A phenylalanine on a loop of the target, a DUF1488 domain-containing protein from Pseudomonadota, sits amid a site built from hydrophobic helix faces and a neighbouring strand. A 65-residue minibinder covers this site, mainly with its first two helices.

Target sequence: MGTTPFITVRARRPLTEIEFCAWVAQAVPGDRLEYHRGFLVLDIFPMFARLPDPQRAELARLGSRAFWAAEQGLVHLVQERTGPDQFAYIAVARPKPKAAAVSLSALLLAEQEAA

Starting binder: MSDRERAIFVYKGVKKEEKKYKKLLGKDSQITSELKHQMYQLLIALSPAGIVEIKPEEDSKIFDN

Co-folded model of the target and the binder:
């Protein structure tokens, strides 16, 4: 189950911030998730974004959360060129530091309560 | 505008904001760190190779494990 990258290609649909967090919580070190394909910084920049504003804001939250996860040592991030000005944004799971695991659990619990 | 021209435009704006918040809140603030990350994503995209390791003076958040 965990060795084929094609199983994690749910990134073909827009992934939400909370779905990303749930993946990180379950991920085994070395697991990979493509969380966005495109040109992330342009896709979230209001002047150039092609997405409706709610979807752009969700993408911005996703990008910010991925950065947070990298800062916490939960993942490392890869930006891989797939074509002219097109990129795959991939999170690679790392062993979870204890404090980061607590923070991640708190985020998931808060989202569950927000319904 | 081409995507390259858009990326250069955004990079200049993000860099200006990063300098502002670095002085205002410090280099380790959440806002400053996130702007710096956006700058790196833009620099990678502007590179002809498409994947270029930019080694800023401070890169302690990036490990190879």
């Amino acid at each position: 189950m965990g060795t084929t990258p094609f199983i994690t290609v749910r990134a073909r649909r827009p992934l939400t911030e909370i779905e990303f967090c749930a993946w990180v919580a379950q991920a085994v070190p070395g697991d990979r998730l493509e969380y966005h394909r495109g040109f992330l910084v342009l896709d979230i920049f209001p002047m150039f974004a092609r997405l409706p504003d709610p979807q752009r804001a969700e993408l911005a939250r996703l990008g910010s959360r991925a950065f947070w996860a990298a800062e916490q040592g939960l993942v490392h991030l890869v930006q891989e060129r797939t074509g002219p000005d097109q990129f795959a944004y991939i999170a690679v799971a790392r062993p979870k530091p204890k404090a980061a695991a607590v923070s991640l659990s708190a985020l998931l619990l808060a989202e569950q309560e927000a319904a | 505008m081409s995507d390259r021209e858009r990326a250069i435009f955004v990079y200049k704006g993000v860099k200006k904001e990063e300098k502002k918040y670095k002085k205002l809140l410090g280099k380790d603030s959440q806002i400053t760190s996130e702007l710096k990350h956006q700058m790196y994503q833009l620099l990678i995209a502007l590179s002809p190779a498409g994947i270029v390791e930019i080694k800023p003076e401070e890169d302690s958040k990036i490990f190879d494990n």

All structures and binding changes here are predicted by computation, not observed in experiments. Every swap is made in the binder, and each variant is compared with the template, the best design up to that point.

## Variant 1

Does R6K/F9I strengthen the binder's hold on the target?

Yes, predicted binding strengthens. In the binder's first helix, K6 keeps arginine's contacts with target L42 and F48, though it lies near the like-charged target R50. I9 keeps target F48 but gives up F45 and M47. These contacts do not explain the gain. Both swaps enter the template.

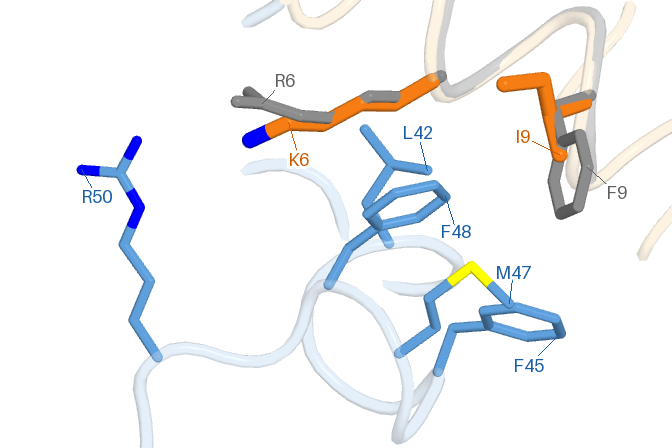
R6K/F9I beside target L42, F45, M47, F48 and R50, with old side chains gray, new ones orange and target residues blue. Only one of the repeated predictions is pictured each time, with dashes for its possible hydrogen bonds; a bond that most other predictions lack is treated as absent in the text.

## Variant 2

If we make D3F/I54M/P56W, do we lose affinity?

Yes, predicted affinity falls. Binder F3 adds a contact with target F39 while binder A7 loses its own, so the ring may merely displace a neighbour. Binder A45 also loses its backbone hydrogen bond to target R81. Binder positions 54 and 56 make no lasting contact before or after, but may share the blame.

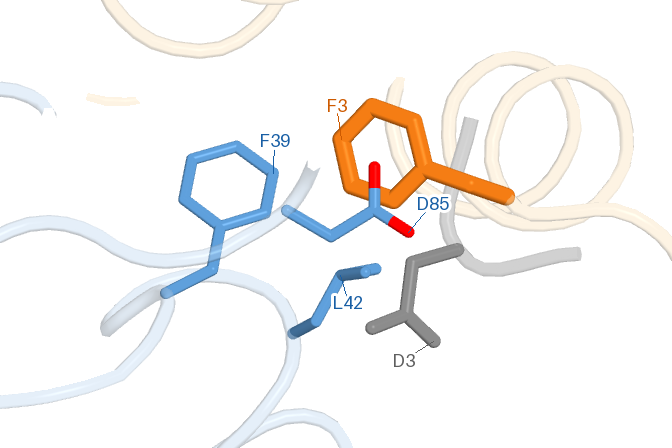
D3F beside target F39, L42 and D85.

## Variant 3

Does D3V/R4H retain, exceed or fall short of the template's binding?

It is predicted to retain it. Binder V3 stays against target D85 and trades target L42 for F39, while H4 loses arginine's faint touch on D85. This end of the first helix seems tolerant, but neither swap is kept.

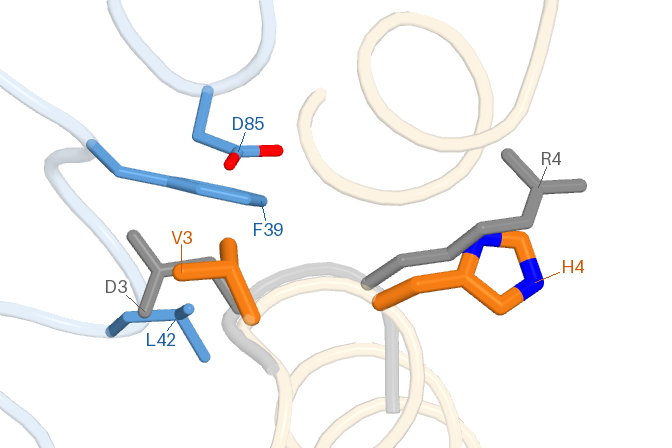
D3V/R4H beside target F39, L42 and D85.

## Variant 4

Is a colleague justified in thinking that I44S/G50W binds more poorly than the template?

Yes, modelled binding is weaker. Binder I44 rests against target Q79 and makes a backbone hydrogen bond to R81, whereas serine offers just a hydrogen bond to Q79. In the binder's loop, W50 gains a backbone bond with target R81. The new bonds may not repay the lost packing.

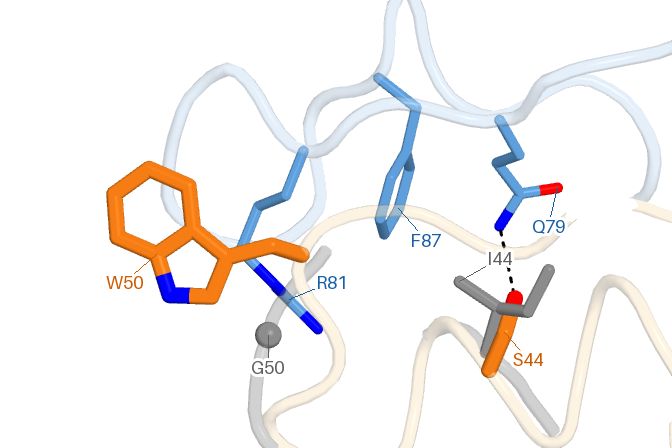
I44S/G50W beside target Q79, R81 and F87.

## Variant 5

Should we expect A45V to boost binding?

No, expect a steep decline. A45, in the binder's second helix, nestles against target F39 and F87 and makes a backbone hydrogen bond to R81. With valine, the binder cannot be placed reliably, which suggests there is room for a methyl group but not a branched side chain.

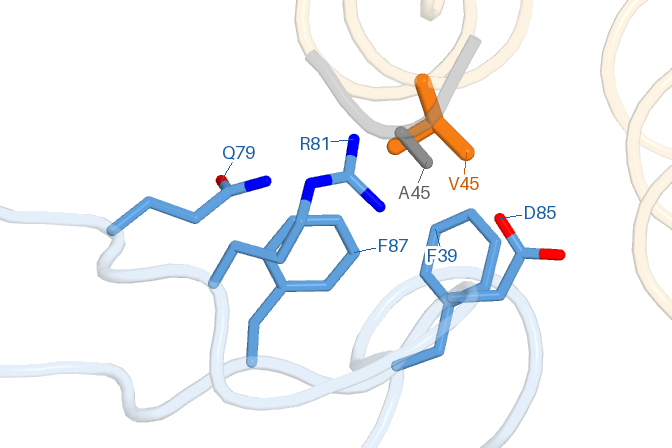
A45V among target F39, Q79, R81, D85 and F87.

## Variant 6

Does I9M/V52M/E57N tighten the binder's grip?

No, predicted binding gets weaker. Binder M9 meets target F48 as isoleucine does, M52 on the binder's strand newly grazes target V78 and Q79, and position 57 stays out of contact. Nothing here clearly accounts for the loss.

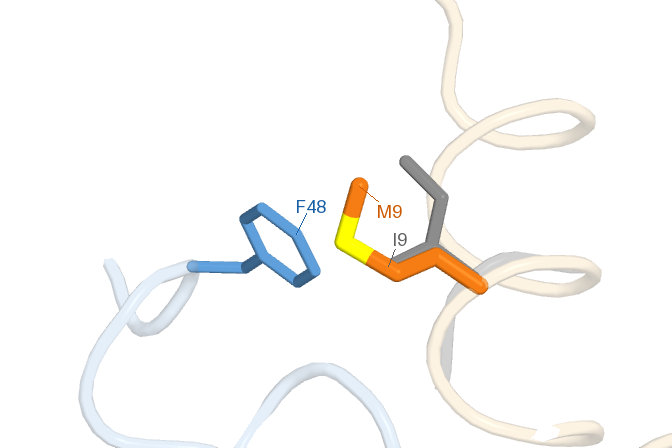
I9M beside target F48.

## Variant 7

Does making M1W/H37F cost affinity?

Yes, computed affinity falls sharply. At the binder's tip, W1 loses methionine's contact with target F48. In its second helix, F37 keeps target F67 and adds L77. More aromatic surface is thus no guarantee of improvement, although either swap could be responsible.

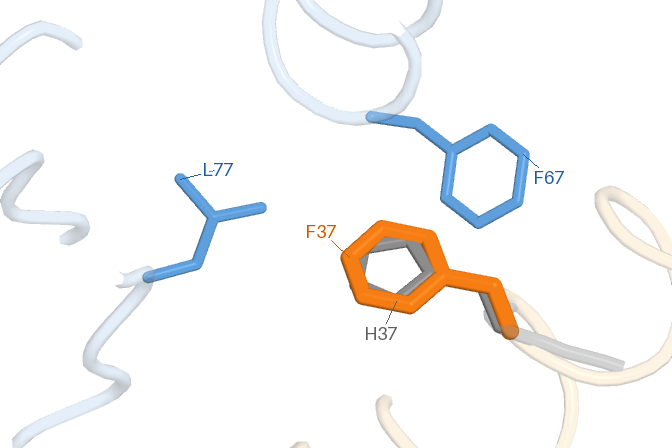
H37F beside target F67 and L77.

## Variant 8

Does L42R match, surpass or trail the template?

It trails far behind in predicted binding. The binder's L42, in the second helix, lies against target F39 and V41, and with arginine no dependable arrangement emerges. A long, charged side chain probably cannot settle on this hydrophobic patch.

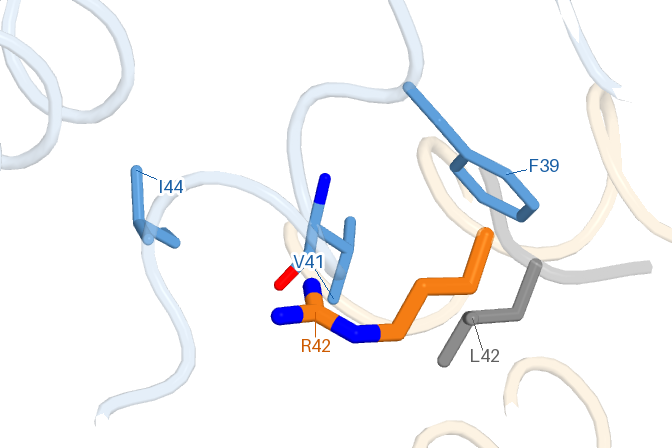
L42R, laid onto the earlier design's pose, beside target F39, V41 and I44.

## Variant 9

Is it true, as a colleague suspects, that K6M/V10L binds less well?

Yes, according to the prediction. Binder M6 keeps target L42 and F48 without placing a positive charge near R50, while L10 trades target L42 for V41. Binder M1 and I9 both lose target F48, so, despite new contacts along the target's strand, the larger leucine may unsettle the first helix.

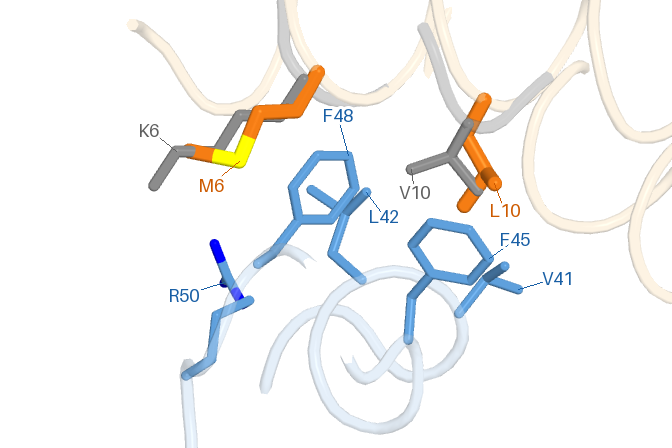
K6M/V10L among target V41, L42, F45, F48 and R50.

## Variant 10

Is a boost likely from I9K/E34Q?

No, expect a decline. Binder K9 only brushes target F48, where isoleucine sits snugly. Binder Q34 still lies against target S64 and F67, but its hydrogen bond moves to the backbone of S64. Poorer hydrophobic packing may outweigh the backbone bonds gained with target R81.

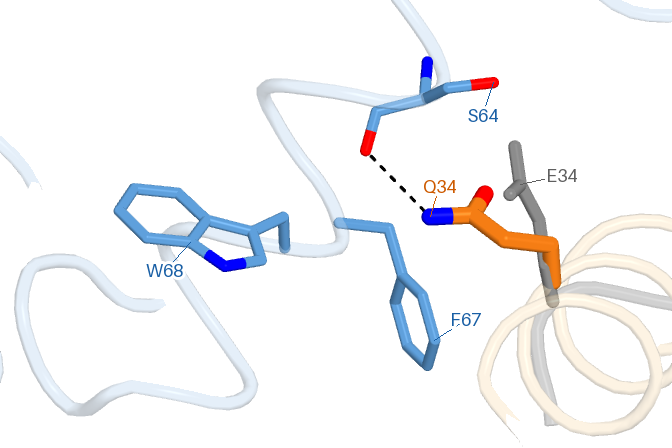
E34Q beside target S64, F67 and W68.

## Variant 11

Does I9E/I44R strengthen binding?

No, modelled binding is far weaker. Binder E9 still meets target F48, but sets a charge beside a nonpolar ring. Binder R44 only skims target Q79 and R81, losing isoleucine's packing and backbone bond. Either charged replacement could be costly.

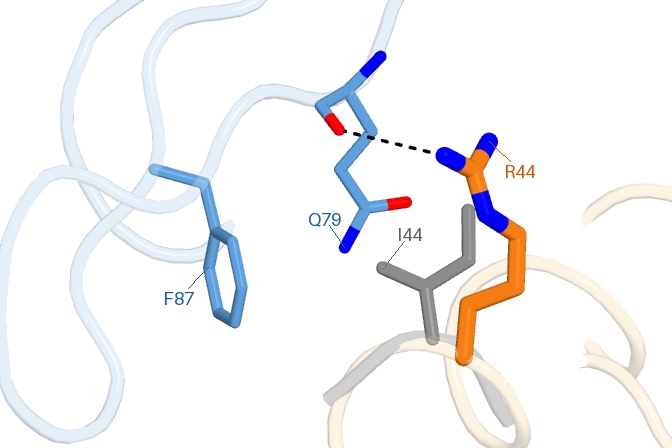
I44R beside target Q79 and F87.

## Variant 12

If we make E57N alone, do we lose affinity?

No, predicted affinity is about the same. Neither side chain, in the binder's third helix, holds a contact with the target. This suggests that the loss in variant 6 comes from its methionines, singly or together. The template is unchanged.

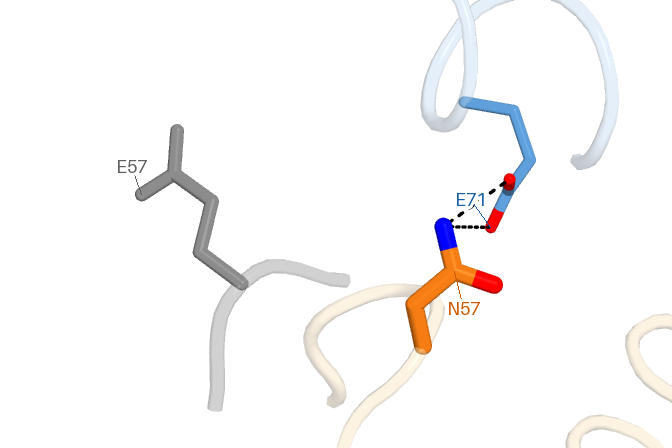
E57N near target E71, with the old binder laid onto the new pose.

## Variant 13

Does M1H retain, exceed or fall short of the template's binding?

It is predicted to fall short. Binder M1 leans on target F48, whereas histidine finds no stable partner, although binder I54 gains target L77. As with tryptophan earlier, a rigid ring may fail to reach where flexible methionine does.

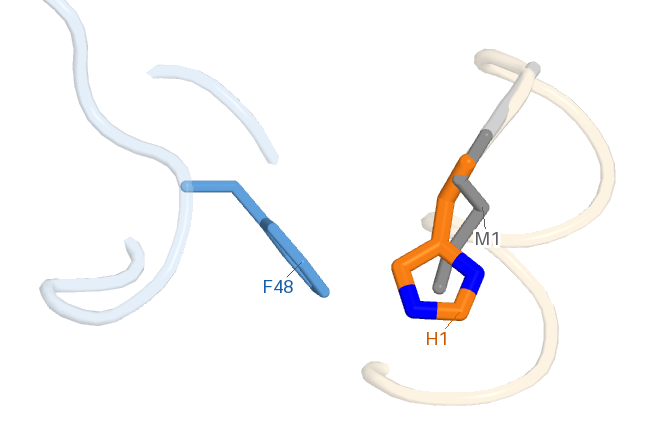
M1H near target F48.

## Variant 14

A colleague thinks I9M/I44V binds more poorly; does it?

Yes, computed binding is weaker. Binder M9 keeps target F48, and V44 keeps target Q79 but loses the backbone bond to R81. The shorter side chain may seat the helix less well, but I9M also appears in the weaker variant 6, so the cause remains open.

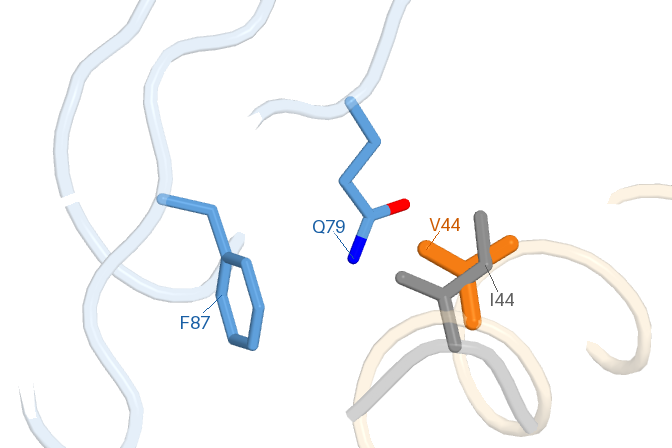
I44V beside target Q79 and F87.

## Variant 15

Should we expect A45I to improve binding?

No, expect a large decline. Alanine's fit against target F39 and F87 gives way to a complex with no trustworthy placement. Together with A45V, this points to a space too tight for branched side chains, however hydrophobic.

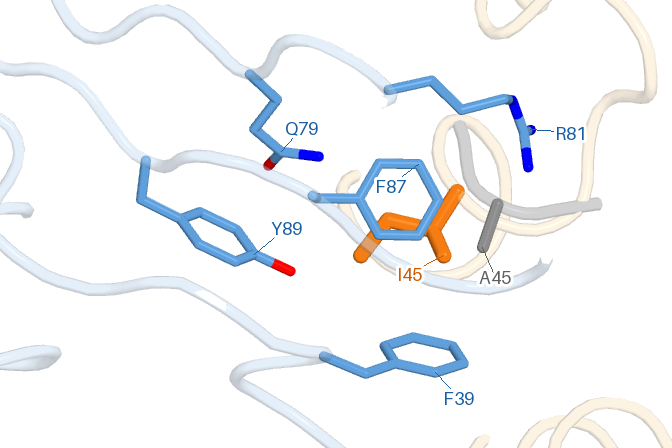
A45I among target F39, Q79, R81, F87 and Y89.

## Variant 16

Does K6G/E34S/Q41D give a firmer hold?

No, predicted binding is much weaker. In the template, K6 meets target L42 and F48, E34 meets target S64 and F67, and Q41 meets target V41 and Q79. The variant has no reliable bound position, perhaps because shortening all three side chains removes support from both helices.

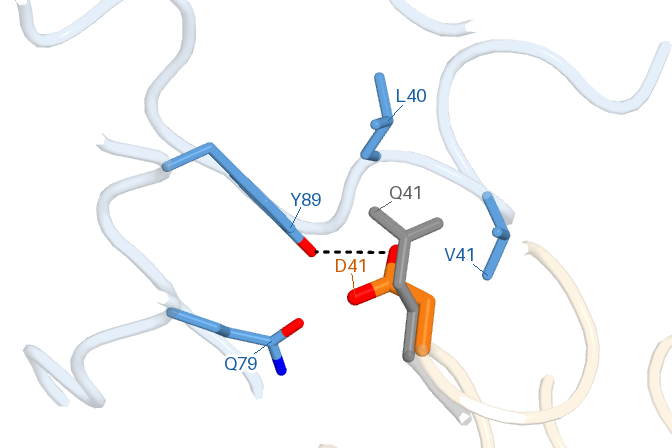
Q41D beside target L40, V41, Q79 and Y89.

## Variant 17

If we make G13Y, do we lose affinity?

No, we gain predicted affinity. G13, in the binder's first helix, makes no lasting contact, whereas tyrosine reaches target F45. Packing between the rings probably helps, and replacing glycine may also steady the helix. G13Y joins the template.

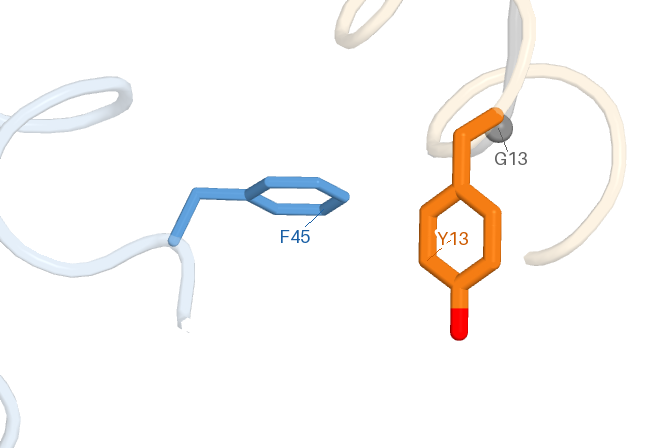
G13Y beside target F45.

## Variant 18

Does K6L/V14L/S33K match, surpass or trail the template?

It surpasses it in predicted binding. Binder L6 keeps target L42 and F48 without lysine's charge near R50, and L14 newly grazes target V41. Binder K33 keeps serine's contact with target F67 and adds a salt bridge to E71.

The binder also shifts: its Q30 gains a hydrogen bond to target E71, while its M1 and I9 leave target F48. Better charge matching is a plausible cause, but no swap is isolated. All three are kept.

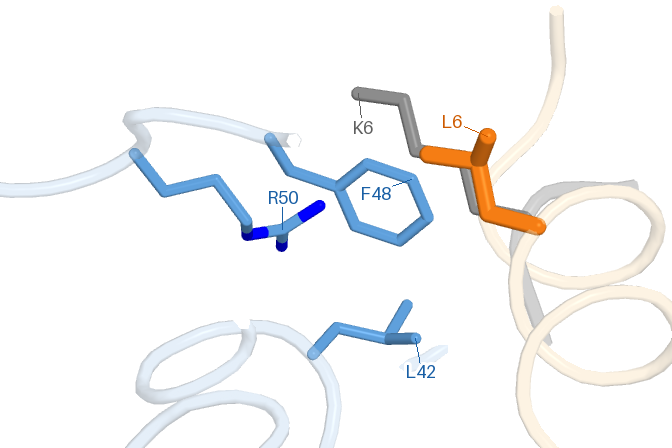
K6L beside target L42, F48 and R50.

## What the target wants

The best design overall is variant 18, which carries R6L/F9I/G13Y/V14L/S33K relative to the start. It is predicted to bind far better than the start, with a confidently modelled interface.

Final binder: MSDRELAIIVYKYLKKEEKKYKKLLGKDSQITKELKHQMYQLLIALSPAGIVEIKPEEDSKIFDN

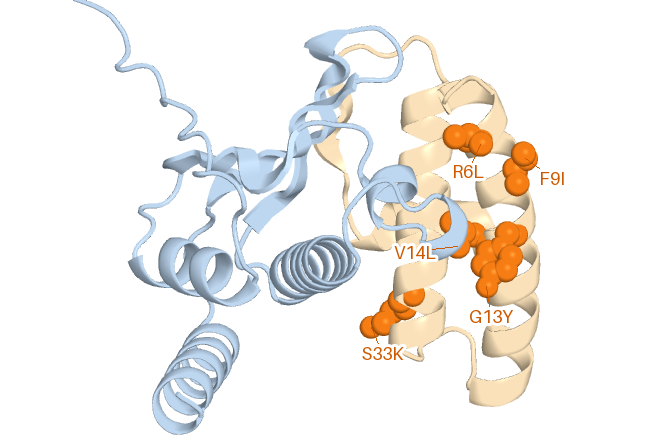
The final complex, with the target pale blue, the binder pale orange and side chains that differ from the start as orange spheres.

The predictions favor a close hydrophobic fit around the target's loop phenylalanine, F39, with a small alanine at binder position 45 and leucine at 42. In the first helix, they favor nonpolar L6 and V10 against target L42 and F48, and an aromatic residue at 13 against target F45.

Along the second helix, they favor K33 and Q30 facing target E71, E34 bonding to target S64, H37 on target F67, and Q41 and I44 beside target Q79. Binder G50, V52 and I54 complete the interface by pairing backbone to backbone with target R81, Q79 and L77.

The clearest things to avoid are branched side chains at binder position 45 and arginine at 42. Less certainly, since those swaps come in combinations, the predictions also disfavor charges at 9 or 44 and shorter side chains at 34, 41 or 44.